Engineer: The target is the response regulator receiver protein from Candidatus Halobonum tyrrellensis, possibly just one domain of it: MLIVDDDPGVRDLHAAFLDPDYRVVTADTGDRALDLFDATVDVVLLDRQLGRSTGREVLDRIRDRGFDCRVAMVSALPFDADVADAPIDDYLTKPVSREQLAGTVDRLLARDGRGRRRTGRSDPSAR

The starting nanobody, numbered sequentially along its chain, is: DVQLVESGGGLVQPGGSLRLSCAASESDSIILIIAWYRQGPGEQRELVAVITTQGQKAYADSVKGRFTISRDNAKNMVYLLMSNLRPEDTAVYYCNRNGREPWGQGTQVTVSS

Computed backbone of the complex, before any changes:
């Protein structure tokens, strides 16, 4: 999964909440996030404000490339009309607890409808 | 690929109320962010209301104060309570993964005197 946040403290904290249960890559800018992004990324945790750019701009570019990865926005800003139509799967308001973040990631990784559930922990030896 | 099913539409008089329901067709499906959309005759689909898994909400200006989106996570259900209905609310109403395929059949709401 990919964590995109320009605050190093938040980025490190959220990565620690999810490690060792998930393979986590982090980015501090939108441009860095897009450089690191590929078809193997199944979940993105995306800050709404990224200094000189926005999470919405990053999201729109991911979706324009045809990727349907699961995206949650994680932001100090409340959910509002400005992001209501964004093609995201969830929204979390900072501060986020370990329980909230892990629970959200588990739901984002779960398959919709019928089928096997898959987590990032199904085969630790493949790391 | 969650399959969502809309229900609760019908014919009502102006000023009336309806409650629409949104459910996954499979009871063990995970429902995340959900939006209600509507499409009137000859119109494009428009966003009406959105609710996150944490219960945060947003509404289109045209329905603020009249419509309430809610969810019951224990029942895996999302609702749209429509109050003080007007003829211009006449549309097919859809619940959806915030604008993403697939779309359900929708539920017809008709507000007519």
């Amino acid at each position: 999964m990919l964590i995109v946040d320009d605050d190093p403290g938040v980025r490190d904290l959220h990565a620690a909440f999810l490690d060792p249960d998930y393979r986590v890559v982090t980015a501090d800018t939108g441009d860095r996030a897009l450089d690191l992004f590929d078809a193997t990324v199944d979940v993105v945790l995306l800050d709404r404000q990224l200094g000189r750019s926005t999470g919405r701009e990053v999201l729109d570019r991911i979706r324009d490339r045809g990727f349907d990865c699961r995206v949650a926005m994680v932001s100090a800003l409340p959910f509002d009309a400005d992001v209501a139509d964004a093609p995201i799967d969830d929204y979390l308001t900072k501060p986020v607890s370990r329980e909230q973040l892990a629970g959200t990631v588990d739901r984002l990784l779960a398959r919709d409808g019928r089928g096997r559930r898959r987590t990032g922990r199904s085969d630790p030896s493949a790391r | 690929d969650v399959q969502l099913v809309e229900s609760g539409g019908g014919l009502v008089q102006p000023g009336g109320s309806l409650r629409l329901s949104c459910a996954a067709s499979e009871s063990d499906s995970i429902i995340l962010i959900i939006a209600w959309y509507r499409q009137g005759p000859g119109e494009q689909r428009e966003l009406v209301a959105v609710i996150t898994t944490q219960g945060q909400k947003a509404y289109a200006d045209s329905v603020k104060g009249r419509f309430t989106i809610s969810r019951d996570n224990a029942k895996n259900m999302v609702y749209l309570l429509m109050s003080n209905l007007r003829p211009e609310d006449t549309a097919v109403y859809y619940c959806n993964r915030n604008g993403r395929e697939p779309w359900g059949q929708g539920t017809q709401v008709t507000v007519s005197s």

Analyst: All structures and binding outcomes here are computed predictions, with none measured.

Engineer: What does p.Ala58Phe do in the binder's CDR2?

Analyst: The modelled interface improves, and this becomes the parent sequence. Alanine touches only target Phe79, while phenylalanine also reaches Ala81 and Ala84. The ring probably buries more of this nonpolar loop patch.

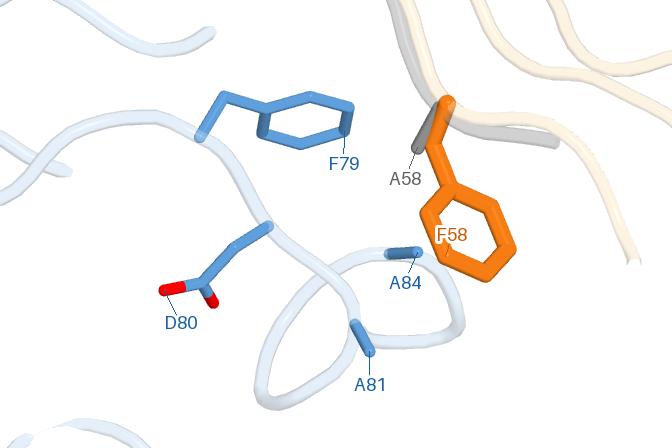
The p.Ala58Phe edit near target Phe79, Ala81 and Ala84, with the old side chain gray, the new one orange and target residues blue. In every panel, a dashed line is a polar contact in that particular model; the discussion ignores those that don't recur across predictions.

Engineer: And p.Leu32Gly/p.Ile33Leu/p.Thr53Ser/p.Phe58Val?

Analyst: Predicted affinity is about the same, so the parent stays. In CDR1, Gly32 gives up packing against target Arg107 and Leu108. However, Leu33 keeps the backbone hydrogen bond to target Asp89, Ser53's hydroxyl preserves bonding to Asp90, and Val58 still covers the Phe79 patch.

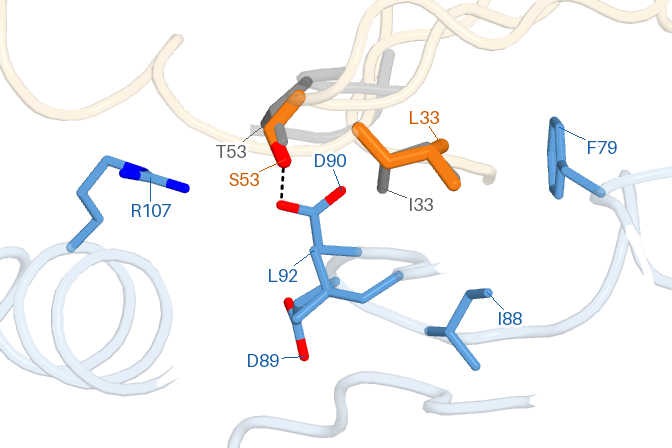
The p.Ile33Leu/p.Thr53Ser edits near target Phe79, Asp89 and Asp90.

Engineer: What about p.Asp28Leu/p.Ile33Leu/p.Asn98Leu?

Analyst: The modelled interface deteriorates sharply. In CDR3, Leu98 trades hydrogen bonds to the backbone of target Ala84 and Ala86 for nonpolar contacts, and Leu33 loses its backbone bond to Asp89. Leucine at 98 may crowd that pairing, though it isn't tested alone.

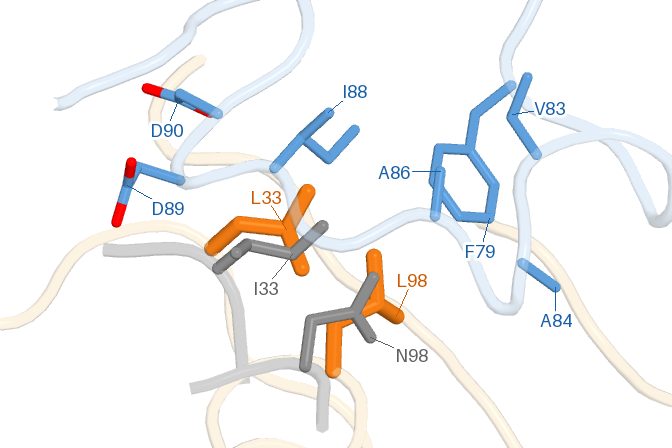
The p.Ile33Leu/p.Asn98Leu edits near target Ala84, Ala86 and Asp89.

Engineer: How does p.Asp28Asn/p.Val50Ile/p.Thr52Arg fare?

Analyst: Predicted affinity is far lower, and the binder finds no reliable placement. The parent's Val50 and Thr52 both rest against target Phe79, so larger side chains may not fit there.

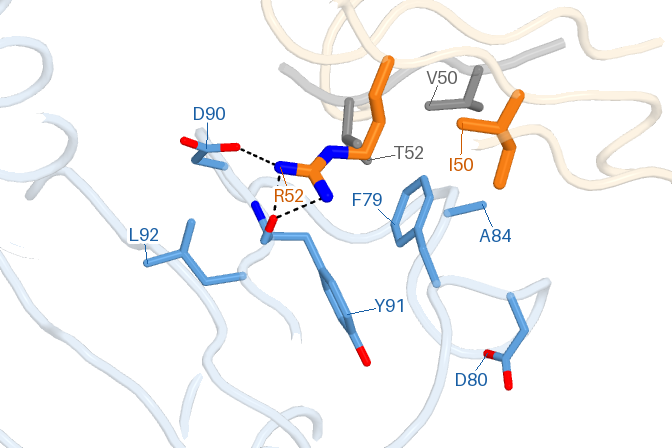
The p.Val50Ile/p.Thr52Arg edits near target Phe79 and Ala84.

Engineer: What if the only edit is p.Asp28Leu?

Analyst: The modelled interface is essentially unchanged, and the parent stays. Neither side chain makes lasting contact with the target, so this edit probably contributes little to the loss in round three.

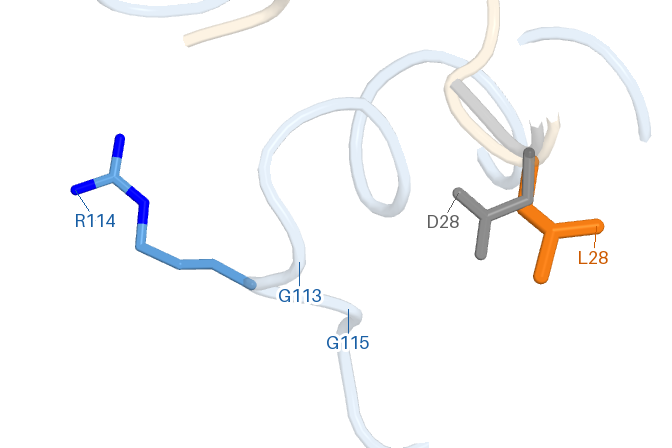
The p.Asp28Leu edit near target Gly113, Arg114 and Gly115.

Engineer: Next is p.Val50Pro/p.Phe58Leu/p.Arg100Tyr.

Analyst: Predicted affinity is lower. Tyr100 hydrogen-bonds to target Arg63 and the Pro87 backbone, but cannot replace arginine's salt bridges to Asp68 and Asp89. Pro50 still meets target Phe79, while Leu58 loses Ala81 and Ala84. Lost charge pairing and lost packing could both matter.

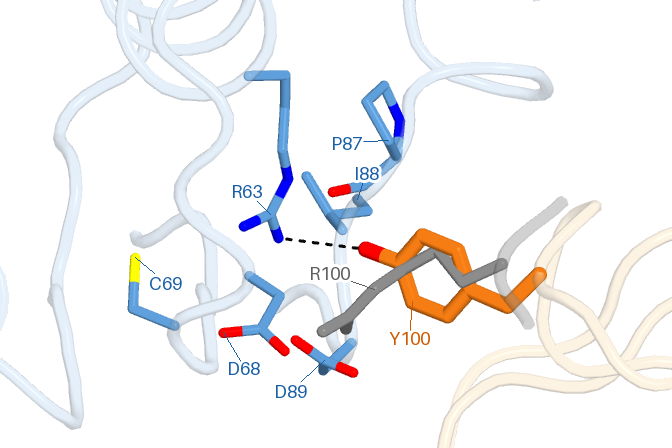
The p.Arg100Tyr edit near target Arg63, Asp68 and Asp89.

Engineer: What comes of p.Leu32Gly/p.Ile33Leu/p.Thr53Ser/p.Gln54Phe?

Analyst: Predicted affinity holds roughly level, leaving the parent in place. Phe54 keeps glutamine's contact with target Leu92 and adds Gln100. Gly32 again sheds helix packing, but binder Ile31 now meets target Arg107 and Arg111, perhaps compensating.

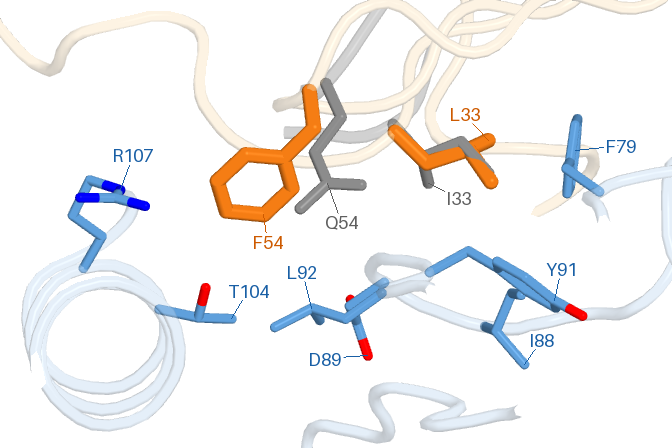
The p.Ile33Leu/p.Gln54Phe edits near target Phe79, Asp89 and Leu92.

Engineer: And p.Leu32Tyr/p.Thr52Asn/p.Lys57Ser/p.Arg100Leu?

Analyst: The modelled interface deteriorates greatly. Tyr32 gains a hydrogen bond to target Arg70, and Asn52 one to the Tyr91 backbone. But binder positions 52 and 58 both lose target Phe79, and Leu100 forms no salt bridges. The new bonds seem a poor exchange.

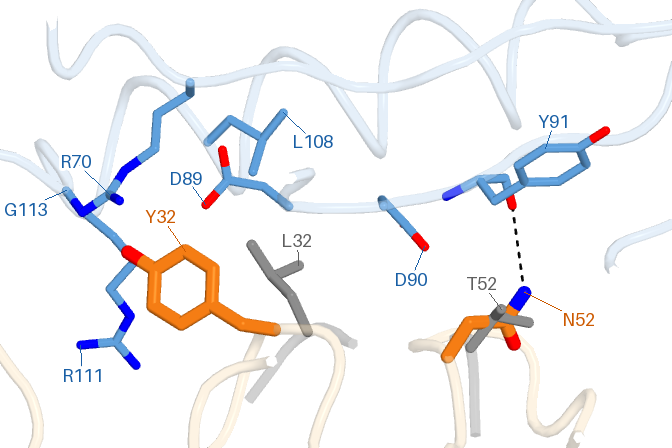
The p.Leu32Tyr/p.Thr52Asn edits near target Arg70, Asp89 and Tyr91.

Engineer: Where does p.Ile30Trp/p.Ile33His/p.Thr52Met/p.Phe58Asn lead?

Analyst: To much lower predicted affinity, with no dependable docking arrangement. Three of the replaced residues touch target Phe79 in the parent, and Ile30 touches Arg107. Disturbing so much packing is a plausible cause, but there are no trustworthy new contacts to check.

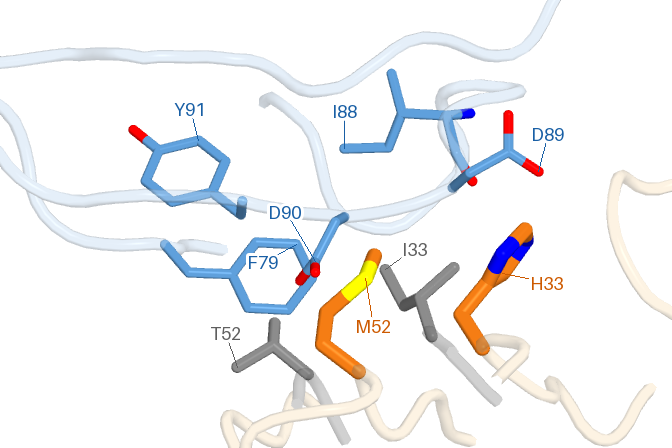
The p.Ile33His/p.Thr52Met edits near target Phe79, Ile88 and Asp89.

Engineer: What about p.Ile31Val/p.Thr53Ser/p.Asn98Ala/p.Gly99Arg?

Analyst: The modelled interface improves, and all four edits enter the parent sequence. Where glycine had no steady contact, Arg99 forms a salt bridge with target Asp85. Ala98 swaps asparagine's hydrogen bonds for packing against target Pro87, Val31 reaches Arg107, and Ser53 still bonds to Asp90. Extra positive charge should suit this acidic loop, though the credit can't be divided.

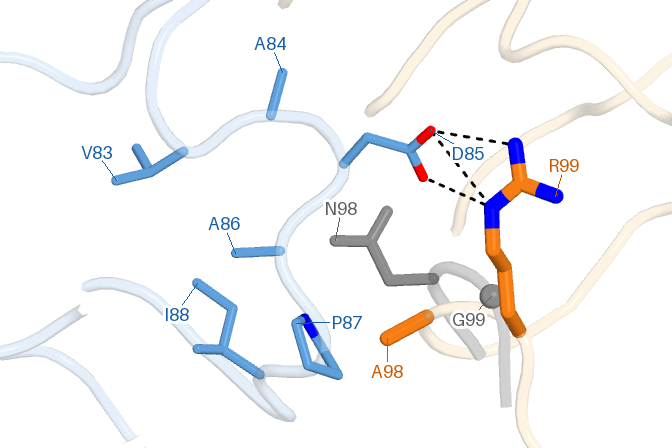
The p.Asn98Ala/p.Gly99Arg edits near target Asp85 and Pro87.

Engineer: How does p.Ile33Thr/p.Thr52Gly/p.Phe58Leu compare with that parent?

Analyst: Its predicted affinity is far lower. Thr33 keeps the backbone pairing and bonds to target Asp90, but loses isoleucine's packing against Phe79 and Ile88. Gly52 also leaves target Phe79, so that ring probably loses too much cover.

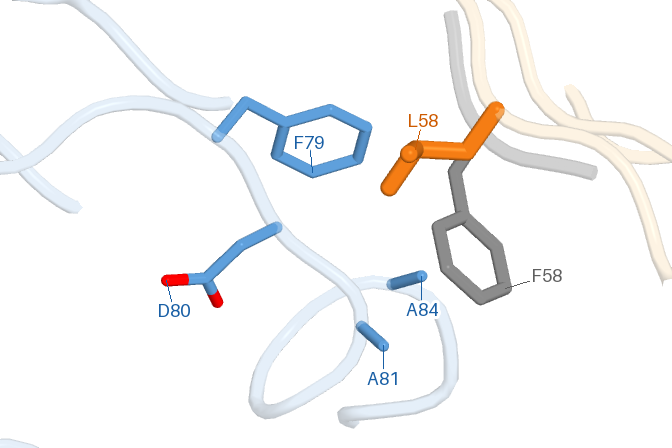
The p.Phe58Leu edit near target Phe79, Ala81 and Ala84.

Engineer: And p.Phe58Leu alone?

Analyst: The modelled interface deteriorates, though less. Leucine touches the same target residues, Phe79, Asp80, Ala81 and Ala84, so the contacts don't explain the loss. The flat ring may simply fit better than leucine.

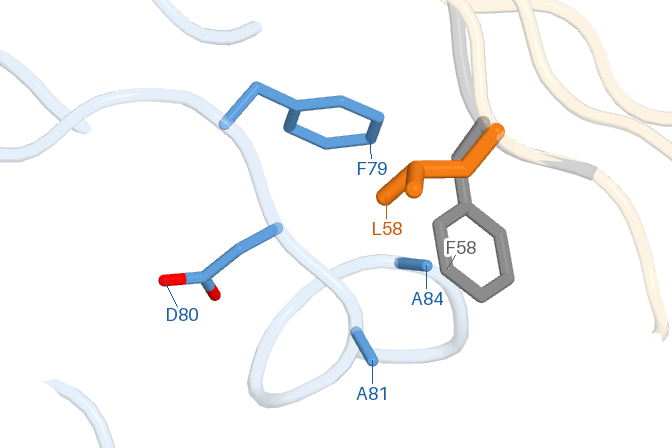
The p.Phe58Leu edit beside target Phe79, Asp80, Ala81 and Ala84.

Engineer: What happens with p.Glu26Pro/p.Ser53Asp/p.Phe58Tyr/p.Arg100Ser?

Analyst: Predicted affinity is lower, and the binder shifts. Asp53 gains a salt bridge to target Arg107, but faces Asp90 with a like charge where serine made hydrogen bonds. Ser100 loses all of arginine's contacts. Tyr58 retains its neighbours and Pro26 has none, which makes positions 53 and 100 the likelier causes.

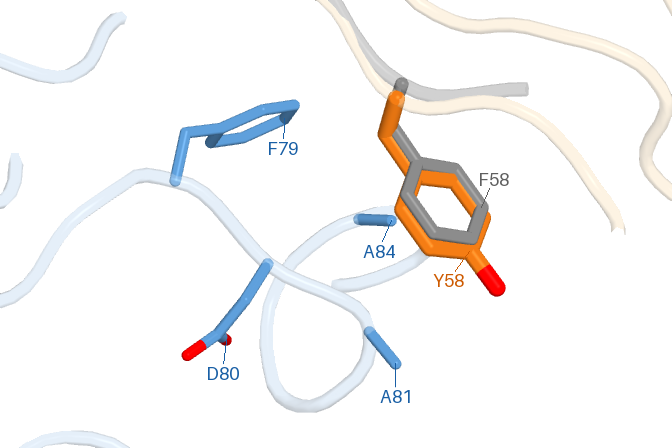
The p.Phe58Tyr edit near target Phe79, Ala81 and Ala84.

Engineer: Next, p.Ser27Gln/p.Val50Ile/p.Ser53Lys?

Analyst: The modelled interface deteriorates severely, with no credible bound position. The parent's Val50 sits against target Phe79 and Ala84, and Ser53 bonds to Asp90. Isoleucine at 50 also appears in round four, which suggests a tight space without proving it.

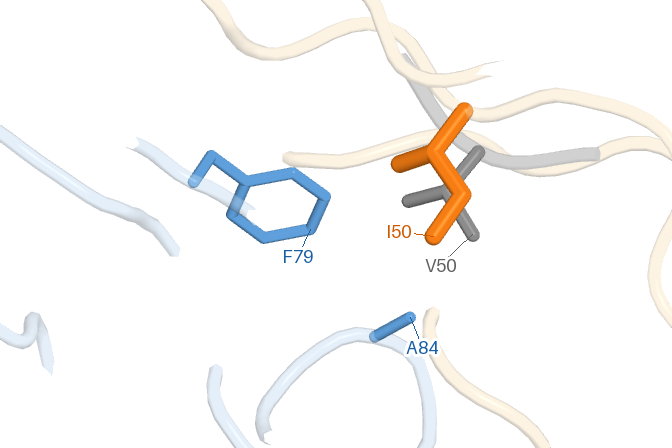
The p.Val50Ile edit near target Phe79 and Ala84.

Engineer: And p.Val50Leu/p.Ser53Tyr/p.Arg100Leu?

Analyst: Predicted affinity is much lower, and the binder moves. Leu50 keeps valine's partners, but Tyr53 exchanges bonds to target Asp90 for packing against Arg107, and Leu100 loses both salt bridges. Binder Ile33 also slips off target Phe79. Losing two polar anchors probably contributes.

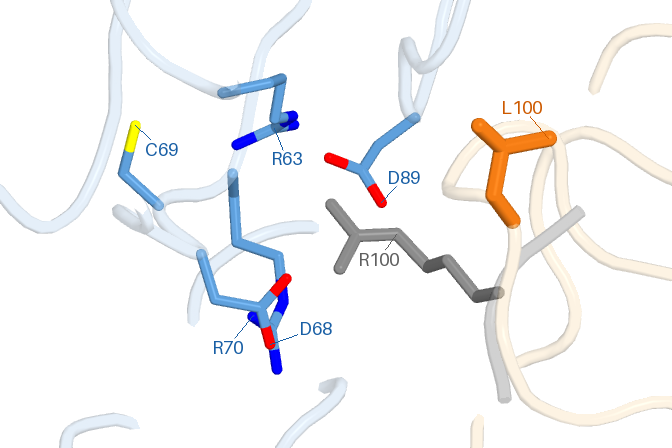
The p.Arg100Leu edit near target Asp68, Cys69 and Asp89.

Engineer: What does p.Val31Phe/p.Phe58Ser/p.Arg100Lys give?

Analyst: Little change in predicted affinity, so the parent stays. Phe31 still meets target Arg107, and Lys100 retains the salt bridge to Asp89 while losing Asp68, suggesting that positive charge is the main requirement. Ser58 touches only target Phe79, and the contacts don't explain why that is tolerated when leucine is not.

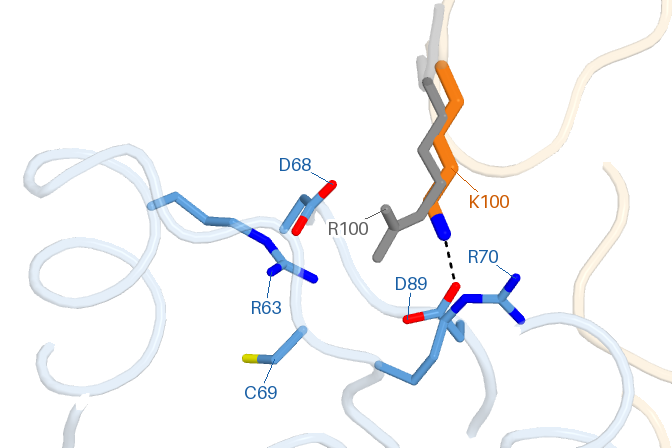
The p.Arg100Lys edit near target Asp68, Arg70 and Asp89.

Engineer: How about p.Val31Ile/p.Arg97Lys/p.Arg100Glu?

Analyst: The modelled interface deteriorates substantially. Ile31 loses target Arg107, while Lys97 stays near the like-charged Arg111. Glu100 loses every contact arginine made, and target Asp68 and Asp89 would be expected to repel it.

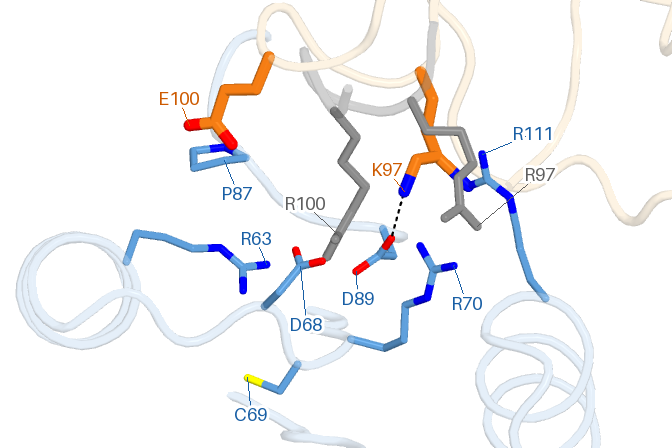
The p.Arg97Lys/p.Arg100Glu edits near target Asp68, Asp89 and Arg111.

Engineer: And p.Val31Leu/p.Ile33Leu/p.Glu101Asp?

Analyst: Predicted affinity is higher, making this the parent sequence. Leu33 keeps its packing against target Phe79, Ile88 and Asp90, plus the backbone bond to Asp89. Leu31 leaves target Arg107 and binder Ile30 takes over, while position 101 makes no steady contact either way. These small rearrangements don't clearly explain the gain.

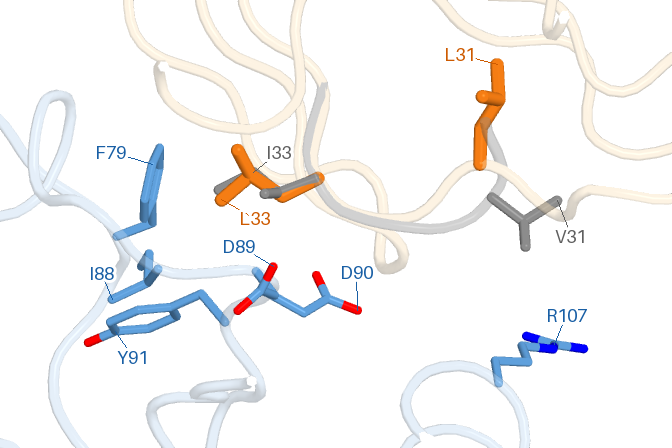
The p.Val31Leu/p.Ile33Leu edits near target Phe79, Asp89 and Arg107.

Engineer: Which design is best overall?

Analyst: That one, with a confidently modelled interface and far higher predicted affinity than the start. It carries p.Ile31Leu/p.Ile33Leu/p.Thr53Ser/p.Ala58Phe/p.Asn98Ala/p.Gly99Arg/p.Glu101Asp: DVQLVESGGGLVQPGGSLRLSCAASESDSILLLIAWYRQGPGEQRELVAVITSQGQKFYADSVKGRFTISRDNAKNMVYLLMSNLRPEDTAVYYCNRARRDPWGQGTQVTVSS

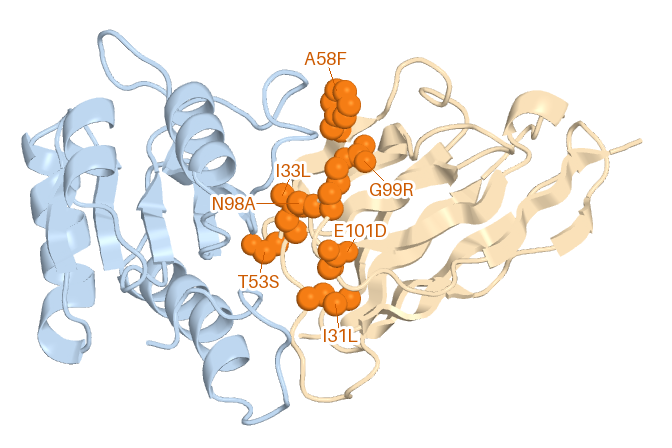
The final complex, with the target pale blue, the binder pale orange and side chains that differ from the start as orange spheres.

Engineer: What does this target want from a binder?

Analyst: The predictions favor close packing around target Phe79, using leucine or isoleucine at binder position 33, valine at 50, threonine at 52 and preferably phenylalanine at 58. They also favor partners for the target's aspartates: position 33's backbone for Asp89, a small hydroxyl side chain at 53 for Asp90, arginine or lysine at 100 for Asp89, and probably arginine at 99 for Asp85. Packing against the target's Arg107 helix is more flexible.

They disfavor replacing Val50 or Thr52, polar residues at 33, bulky or charged ones at 53, and losing the positive charge at 100. Those cautions all come from combined edits, so each position's share remains uncertain.